# Mutating a minibinder against a Thermocladium TrmB-domain protein

The target is a TrmB N-terminal domain-containing transcription regulator from Thermocladium, or possibly one domain of it. The site is a largely hydrophobic surface of helices and neighbouring loops, edged with charged residues.

Target sequence: MWVRNMSSPHPWVMMNIEELRRKWAILMPLLDDEELKLLNAVICNEGSTMYRLSRITGLAISSTYKKTSSLAQRGLVEIVRLGKFSACRTTIRGLLTCFARGCTDDGYILGRVASMLRSSHIDVDTRAELLVLLSTAADYCLGMGVNNVRQPRDLVLSIIGGVMEGRTMVNGSQKRLVLGIIRSIEKELLGAP

Starting binder, 63 residues with two helices facing the site: MTDKEFEKKNKAIIKKLLRKVKKYLDLSSDEDASEEEKQAAFIDIVITVIELILLNMEYERSQ

The two are predicted to dock like this:
């Protein structure tokens, strides 16, 4: 991954997380302070009842029910019935919104996203948001000034292009393009012949 | 984390990313591949990009 960095000319320049957050925040829902507090409480305390969330956040039980239901309606949490009780767990969209708003530790959030991606079926809306993540990472790499060589950026953009077009099949032209980029990366960055 | 450690780990993740993309390309050009297989391969690519982001965050925190 190539990132422009005035103090580090390494070919393996790290991504600027705050730039990624800023671009992402434009696309995510706005939350008021109580909603963000509640979302954070759900993320950090998976499976909590409304009563427990009320205690954790300090919100009145009626406000907790109202705001959790609002978050669920927007797909940021999931309310699950467990017999007599309702319990809350986060969604991938909720984790991504928390990342965009900086509601808790970024490493924890992104690790949780990766974990849930391995165990969850991904709906269309979540796919679109993951495309934004990939696109934002690619756009950031455009500012690196590294050009005309097959780069990890070009690989990411090629994947985004295929997914954005909604194709179930990659045509021969796209496949040759992506394989060419892969070979260039292997040669230039990984030392392959 | 040192610059040398970062470079080594970054190369390993990029190598993994290239393998995941190759698998996705193969499945996407295979008429017999299920949509579930194709989606799983796409998710593997996304997870690998997240791993790369997490590595960059770790390196940034160590500066």
């Amino acid at each position: 991954m190539w990132v422009r960095n005035m103090s580090s000319p390494h070919p393996w320049v790290m991504m600027n997380i705050e730039e990624l957050r800023r671009k992402w925040a434009i696309l995510m829902p706005l939350l008021d302070d109580e909603e963000l507090k509640l979302l954070n409480a759900v993320i950090c305390n998976e499976g909590s009842t409304m009563y427990r969330l009320s205690r954790i956040t300090g919100l009145a039980i009626s406000s907790t029910y109202k705001k959790t239901s609002s978050l669920a309606q927007r797909g940021l949490v999931e309310i699950v019935r467990l017999g007599k009780f309702s319990a809350c767990r986060t969604t991938i969209r909720g984790l991504l919104t928390c990342f965009a708003r900086g509601c808790t530790d970024d490493g924890y959030i992104l690790g949780r996203v990766a974990s849930m991606l391995r165990s969850s079926h991904i709906d269309v809306d979540t796919r679109a948001e993951l495309l934004v993540l990939l696109s934002t990472a690619a756009d950031y790499c455009l500012g690196m000034g590294v050009n005309n060589v097959r780069q990890p950026r070009d690989l990411v953009l090629s994947i985004i292009g295929g997914v954005m077009e909604g194709r179930t099949m990659v045509n021969g032209s796209q496949k040759r393009l992506v394989l060419g980029i892969i070979r260039s990366i292997e040669k230039e960055l990984l030392g392959a012949p | 984390m040192t610059d040398k450690e970062f470079e080594k780990k970054n190369k390993a993740i990029i190598k993994k990313l290239l393998r995941k993309v190759k698998k996705y390309l193969d499945l996407s050009s295979d008429e017999d591949a299920s949509e579930e297989e194709k989606q799983a391969a796409f998710i593997d690519i996304v997870i690998t990009v997240i791993e790369l982001i997490l590595l960059n965050m770790e390196y940034e925190r160590s500066q």

Structures and effects on binding are all computed rather than measured, and reflect how a model judges the interface. Each step mutates the template, the best design so far, which is replaced only when a step improves on it. Mutations always refer to the binder.

## L25W+I43Y

What does L25W+I43Y do to the starting design? The modelled interface deteriorates. In the first helix, L25 lies against target V178 and L179; in the second, I43 meets target L117 and I122. The aromatic replacements may be too bulky, but the variant cannot be placed reliably enough to tell.

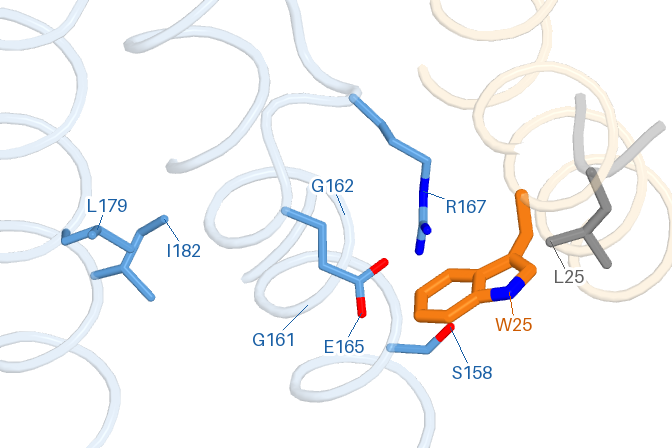
L25W near target L179 and I182, with the old side chain gray, the new one orange and target residues blue. Throughout, dashed lines are the polar contacts of just the one model drawn; the description keeps to bonds found in a majority of the models.

## V21H+N56W

How does V21H+N56W compare? It is predicted to be neutral, so the template stays. V21 touches target L155, I159 and I182, while N56 hydrogen-bonds to the backbone of target M15. Histidine adds polarity and tryptophan adds bulk, but the variant's position is uncertain, leaving the tie unexplained.

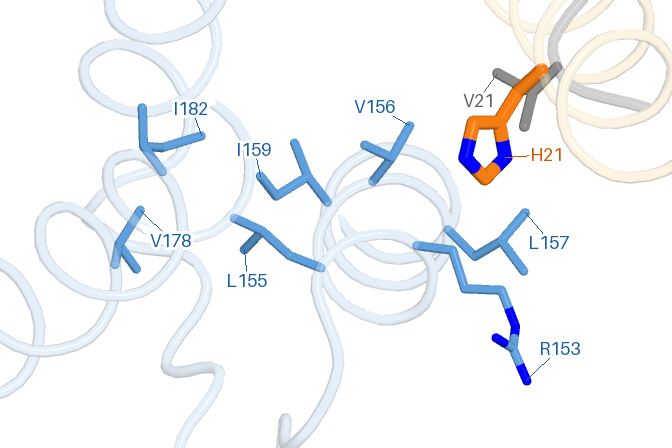
V21H near target L155, I159 and I182.

## K9R+L54W

What follows from K9R+L54W? The modelled interface improves, and this becomes the template. Neither residue at position 9 touches the target consistently. In the second helix, W54 keeps target G107 and trades L110 for G111, glycines that may leave room for its ring. Binder N10 also gains a hydrogen bond to target Y140. Neither mutation can be credited alone.

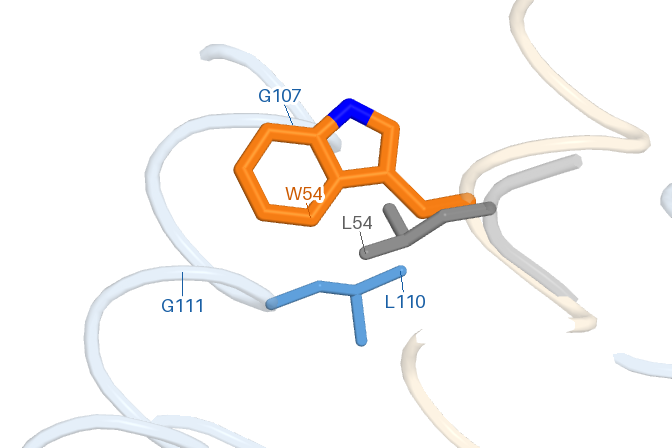
L54W beside target G107, L110 and G111.

## S28E+M57A

What is the effect of S28E+M57A? It is predicted to be strongly deleterious. S28, ending the first helix, forms a backbone hydrogen bond with target V170, and M57 covers target I17, D106 and L110. Glutamate brings charge beside a hydrophobic residue and alanine shortens the reach, though without a dependable pose these explanations are tentative.

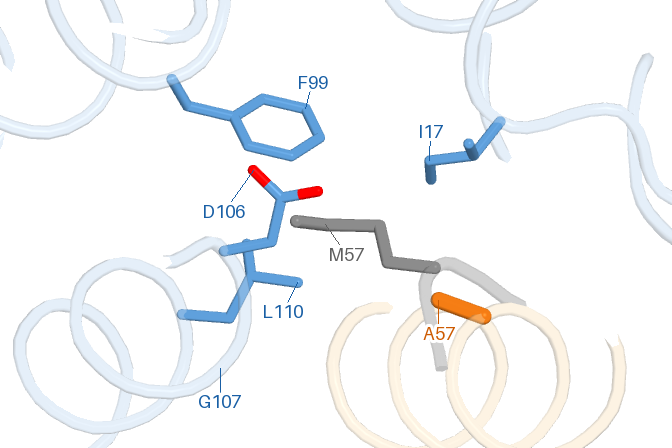
M57A near target I17, D106 and L110.

## S28A+W54L

How does S28A+W54L fare? The modelled interface improves greatly, giving a new template that retains R9. A28 preserves the backbone bond to target V170 and adds contact with V163, so a small nonpolar group seems to suit this spot. L54 again meets target G107 and L110. Tryptophan is evidently dispensable there, although the two mutations' contributions cannot be separated.

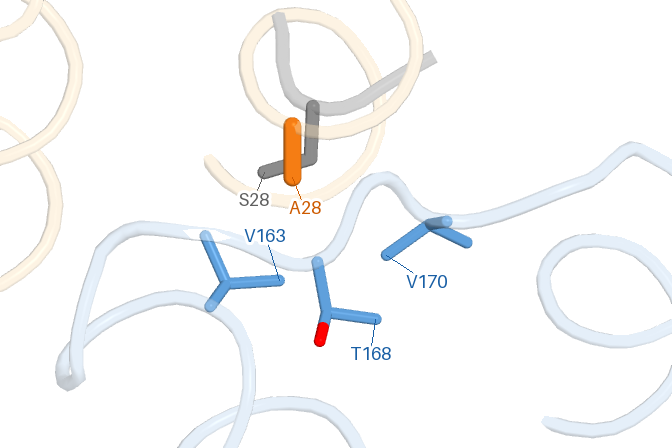
S28A beside target V163, T168 and V170.

## N10Q+F42P

What comes of N10Q+F42P? The modelled interface deteriorates sharply. In the first helix, Q10 still touches target W12 but loses the hydrogen bond to Y140. In the second, F42 spans target R127, L130, L131, I160 and M164, whereas proline retains only I160 and M164. Proline may also distort the helix.

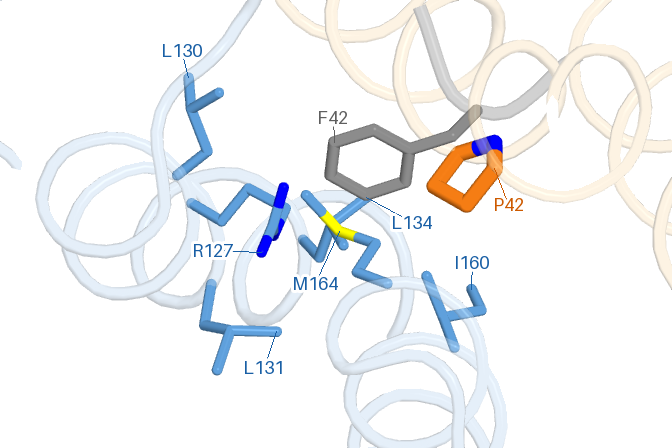
F42P among target R127, L130, L131, I160 and M164.

## E7Q+A28K

What does E7Q+A28K change? The pair is predicted to be highly deleterious. Near the binder's N terminus, Q7 stays against target W12 without glutamate's hydrogen bond. K28 loses alanine's contacts with target V163 and V170, including the backbone bond. A long, charged side chain probably fits poorly where the chains approach so closely.

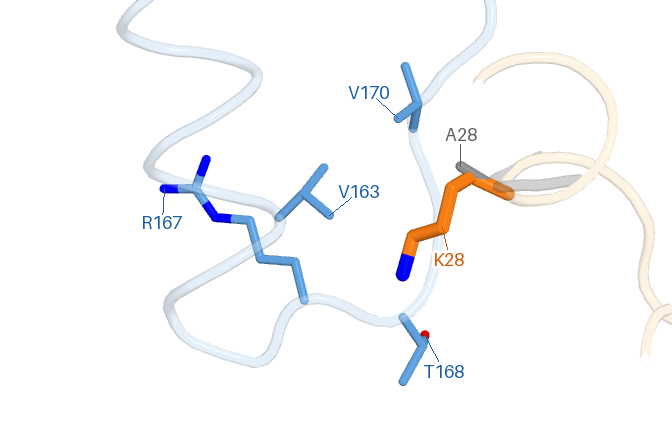
A28K near target V163, T168 and V170.

## Y24Q+M57V

Where does Y24Q+M57V leave the design? Its modelled interface deteriorates markedly. Y24, in the first helix, rests on target I160, V163 and M164 and hydrogen-bonds to the I160 backbone; glutamine only grazes I160 and V163. V57 keeps target I17 but loses D106. A new salt bridge from binder R61 to target D105 apparently cannot offset the reduced packing.

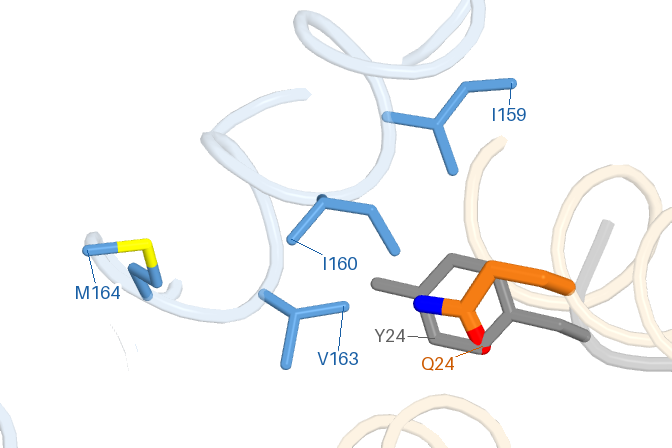
Y24Q beside target I160, V163 and M164.

## L25Y+F42Q

How does the design respond to L25Y+F42Q? A strongly deleterious effect is predicted. Y25 keeps target V178 but exchanges L179 for V170. Q42 touches target V163 and hydrogen-bonds to its backbone, abandoning the broad patch under phenylalanine. A polar bond may be a poor substitute for that hydrophobic cover.

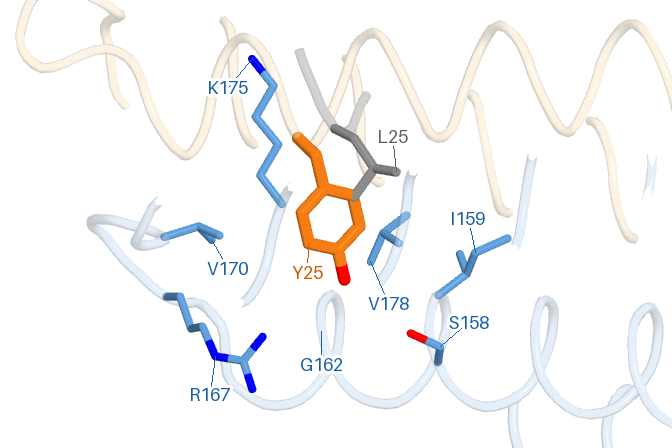
L25Y near target V170, K175 and V178.

## N10G+F42M

What happens with N10G+F42M? The modelled interface deteriorates substantially. G10 scarcely reaches target W12, loses the bond to Y140 and may loosen its helix. M42 remains hydrophobic but contacts target L134 and V163 instead of phenylalanine's partners, suggesting that shape matters as well as hydrophobicity.

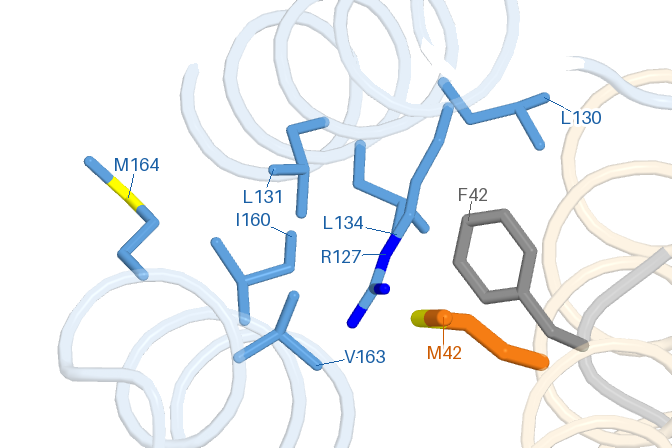
F42M among target L130, L131, L134 and V163.

## L25I+A28E

How does L25I+A28E turn out? It is predicted to be severely deleterious. I25 holds target V178 but not L179, perhaps because it branches closer to the backbone. E28 gives up target V163 and V170, backbone bond included, and merely brushes T168. As with lysine, length and charge seem ill suited to position 28.

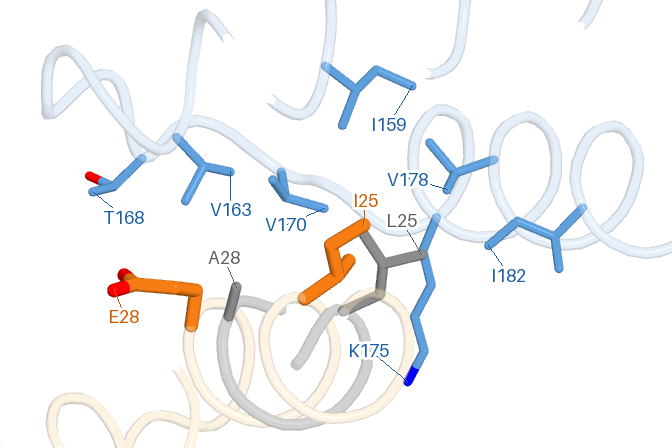
L25I+A28E near target V163, T168, V170 and V178.

## S29I+I50V

What results from S29I+I50V? The modelled interface deteriorates considerably. I29 adds target K175 to its contact with V170, but neighbouring A28 loses its backbone bond. In the middle of the second helix, V50 keeps target L110 and A114 while losing V113 and L133, probably underfilling this hydrophobic pocket.

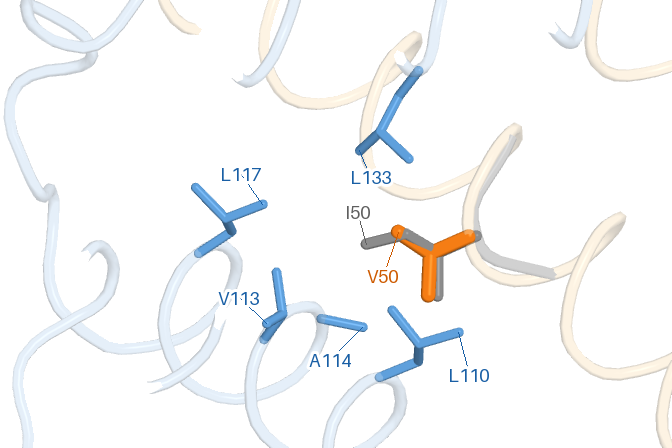
I50V among target L110, V113, A114 and L133.

## K15R+I43V

What does K15R+I43V bring? The pair is predicted to be beneficial and is carried forward. In the first helix, R15 keeps lysine's contact with target L190 and adds a hydrogen bond to its backbone. V43 retains target L117 but loses I122, while binder I47 gains target A114. Arginine's bond is a plausible contributor, though its effect is not isolated.

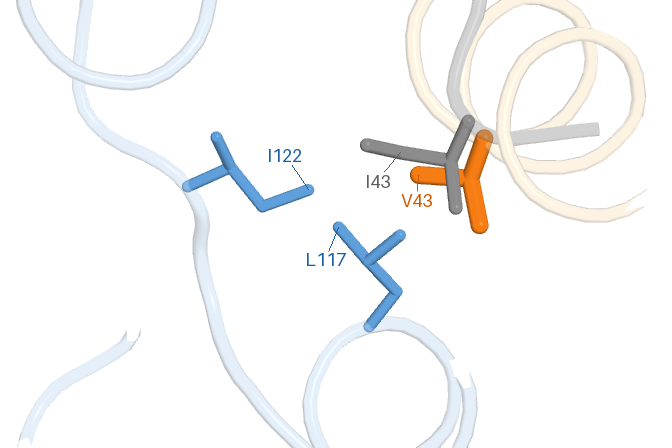
I43V beside target L117 and I122.

## Y24N+E31Q

What effect does Y24N+E31Q have? The modelled interface deteriorates steeply. In this template Y24 only skims target V163, and N24 has similarly faint contact with I160. Q31, in the connecting loop, touches target M169 as glutamate does. Although binder F42 trades target L131 for L134, the contacts do not readily explain so large a decline.

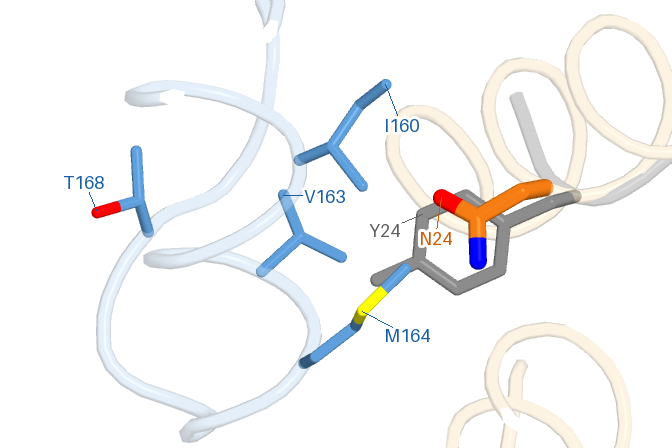
Y24N near target I160, V163 and M164.

## R15K+L25V

How does R15K+L25V measure up? It is predicted to be strongly deleterious. Restoring K15 removes the hydrogen bond to the backbone of target L190. V25 keeps target V178 and touches K175 but, like tyrosine and isoleucine, misses L179. Either loss could contribute.

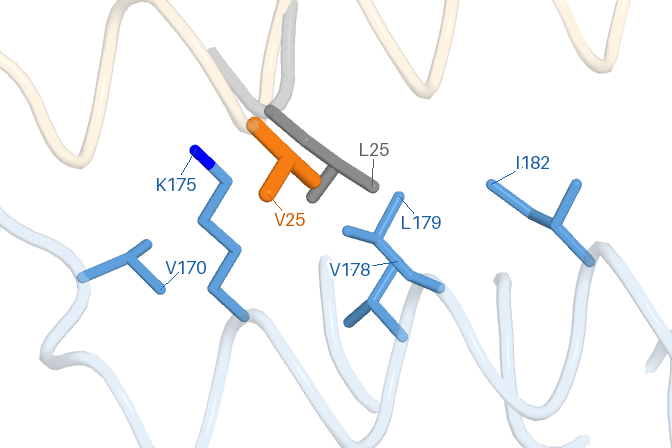
L25V near target K175, V178 and L179.

## E7V+N10L

What happens under E7V+N10L? The modelled interface deteriorates heavily. In the template, E7 hydrogen-bonds to target W12 and N10 to target Y140. Valine and leucine side chains can make neither bond, a plausible cause, though the variant has no trustworthy pose to confirm it.

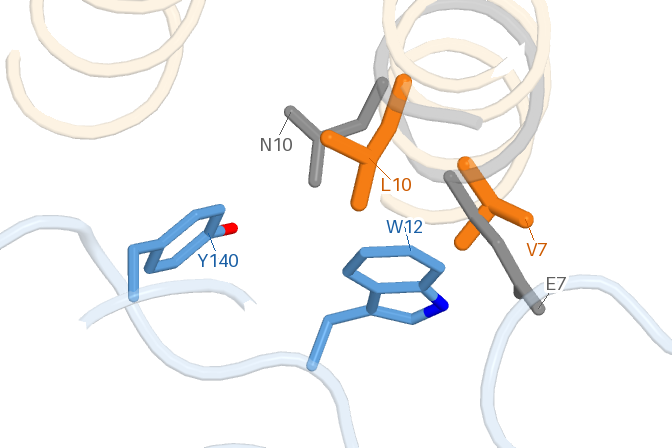
E7V+N10L laid onto the template's pose, near target W12 and Y140.

## N10R+L52F

What is the outcome of N10R+L52F? The prediction is a large deleterious effect. R10 touches target W12 without bonding to Y140. In the second helix, F52 contacts target C141 in place of leucine's M15 and Y140. Binder K11 and I14 also lose target W12, and R15 loses its backbone bond, so the larger residues may displace the first helix.

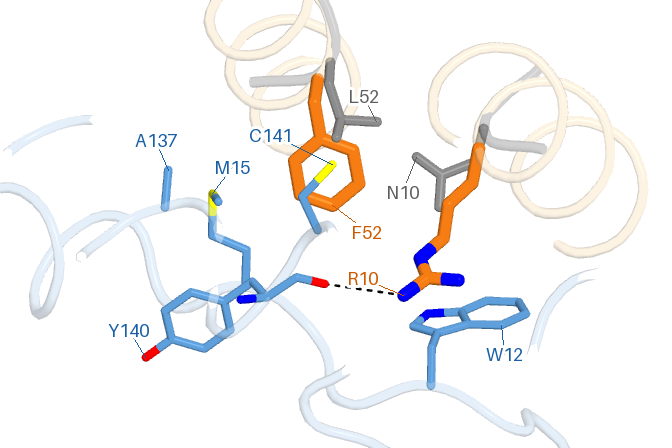
N10R+L52F near target W12, M15, Y140 and C141.

## R15F+S29M

What does R15F+S29M do? The modelled interface deteriorates greatly. F15 spreads over target E186, L189 and L190 but cannot supply arginine's hydrogen bond. M29 adds target K175 alongside V170. Meanwhile binder N10 and I14 lose target W12, suggesting that the extra packing comes at the cost of established contacts.

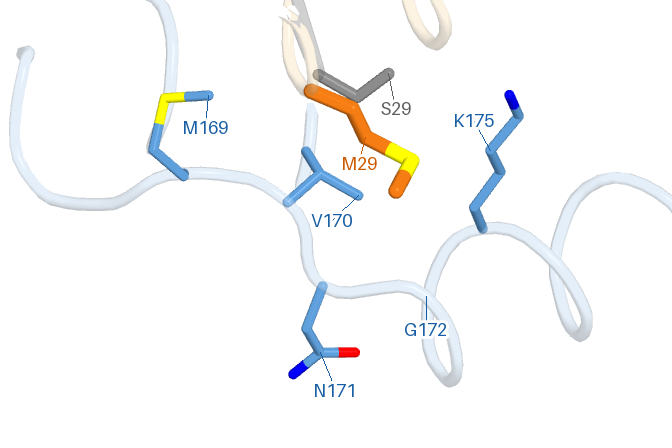
S29M near target V170 and K175.

## The resulting design

The best design carries K9R+K15R+S28A+I43V. Its modelled interface is greatly improved over the start and is predicted with confidence.

Final sequence: MTDKEFEKRNKAIIRKLLRKVKKYLDLASDEDASEEEKQAAFVDIVITVIELILLNMEYERSQ

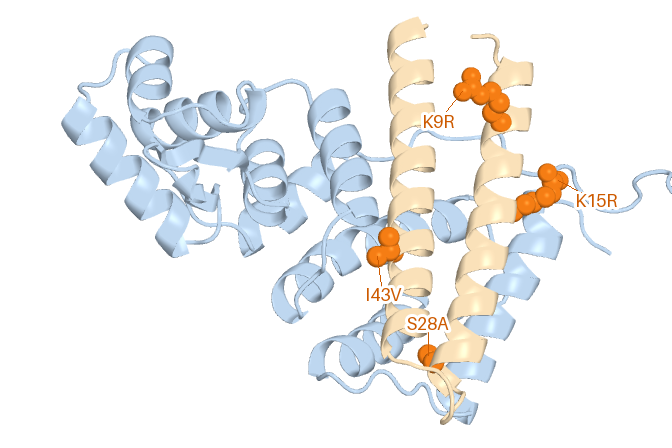
The final complex, with the target pale blue, the binder pale orange and side chains that differ from the start as orange spheres.

## What the predictions favor

Mutations come in pairs, so preferences at single positions remain inferences. Along the binder's second helix, the predictions favor hydrophobic cover: phenylalanine at 42 against target L130 and L131, isoleucine at 50 among L110, V113, A114 and L133, and leucine at 52 against M15 and Y140. Binder V43, V46 and I47 surround target L117, while L54 and M57 extend the cover to target G107 and I17.

On the first helix, binder L18, V21 and L25 line the target helix bearing V178, L179 and I182, with leucine preferred at 25. Position 28 appears to need a small residue, preferably alanine, that preserves the backbone bond to target V170. Favored polar partners are binder E7 with target W12, N10 with target Y140, and R15 with the target L190 backbone. Salt bridges from binder K22 and D26 to target E186 and K175 persist, though untested.

The predictions argue against long, charged residues at binder position 28, bulkier or beta-branched ones at 25, large hydrophobic ones at 29, and shorter ones at 50 or 57. They also discourage replacing Y24 or F42, or giving up the hydrogen bonds at 7, 10 and 15.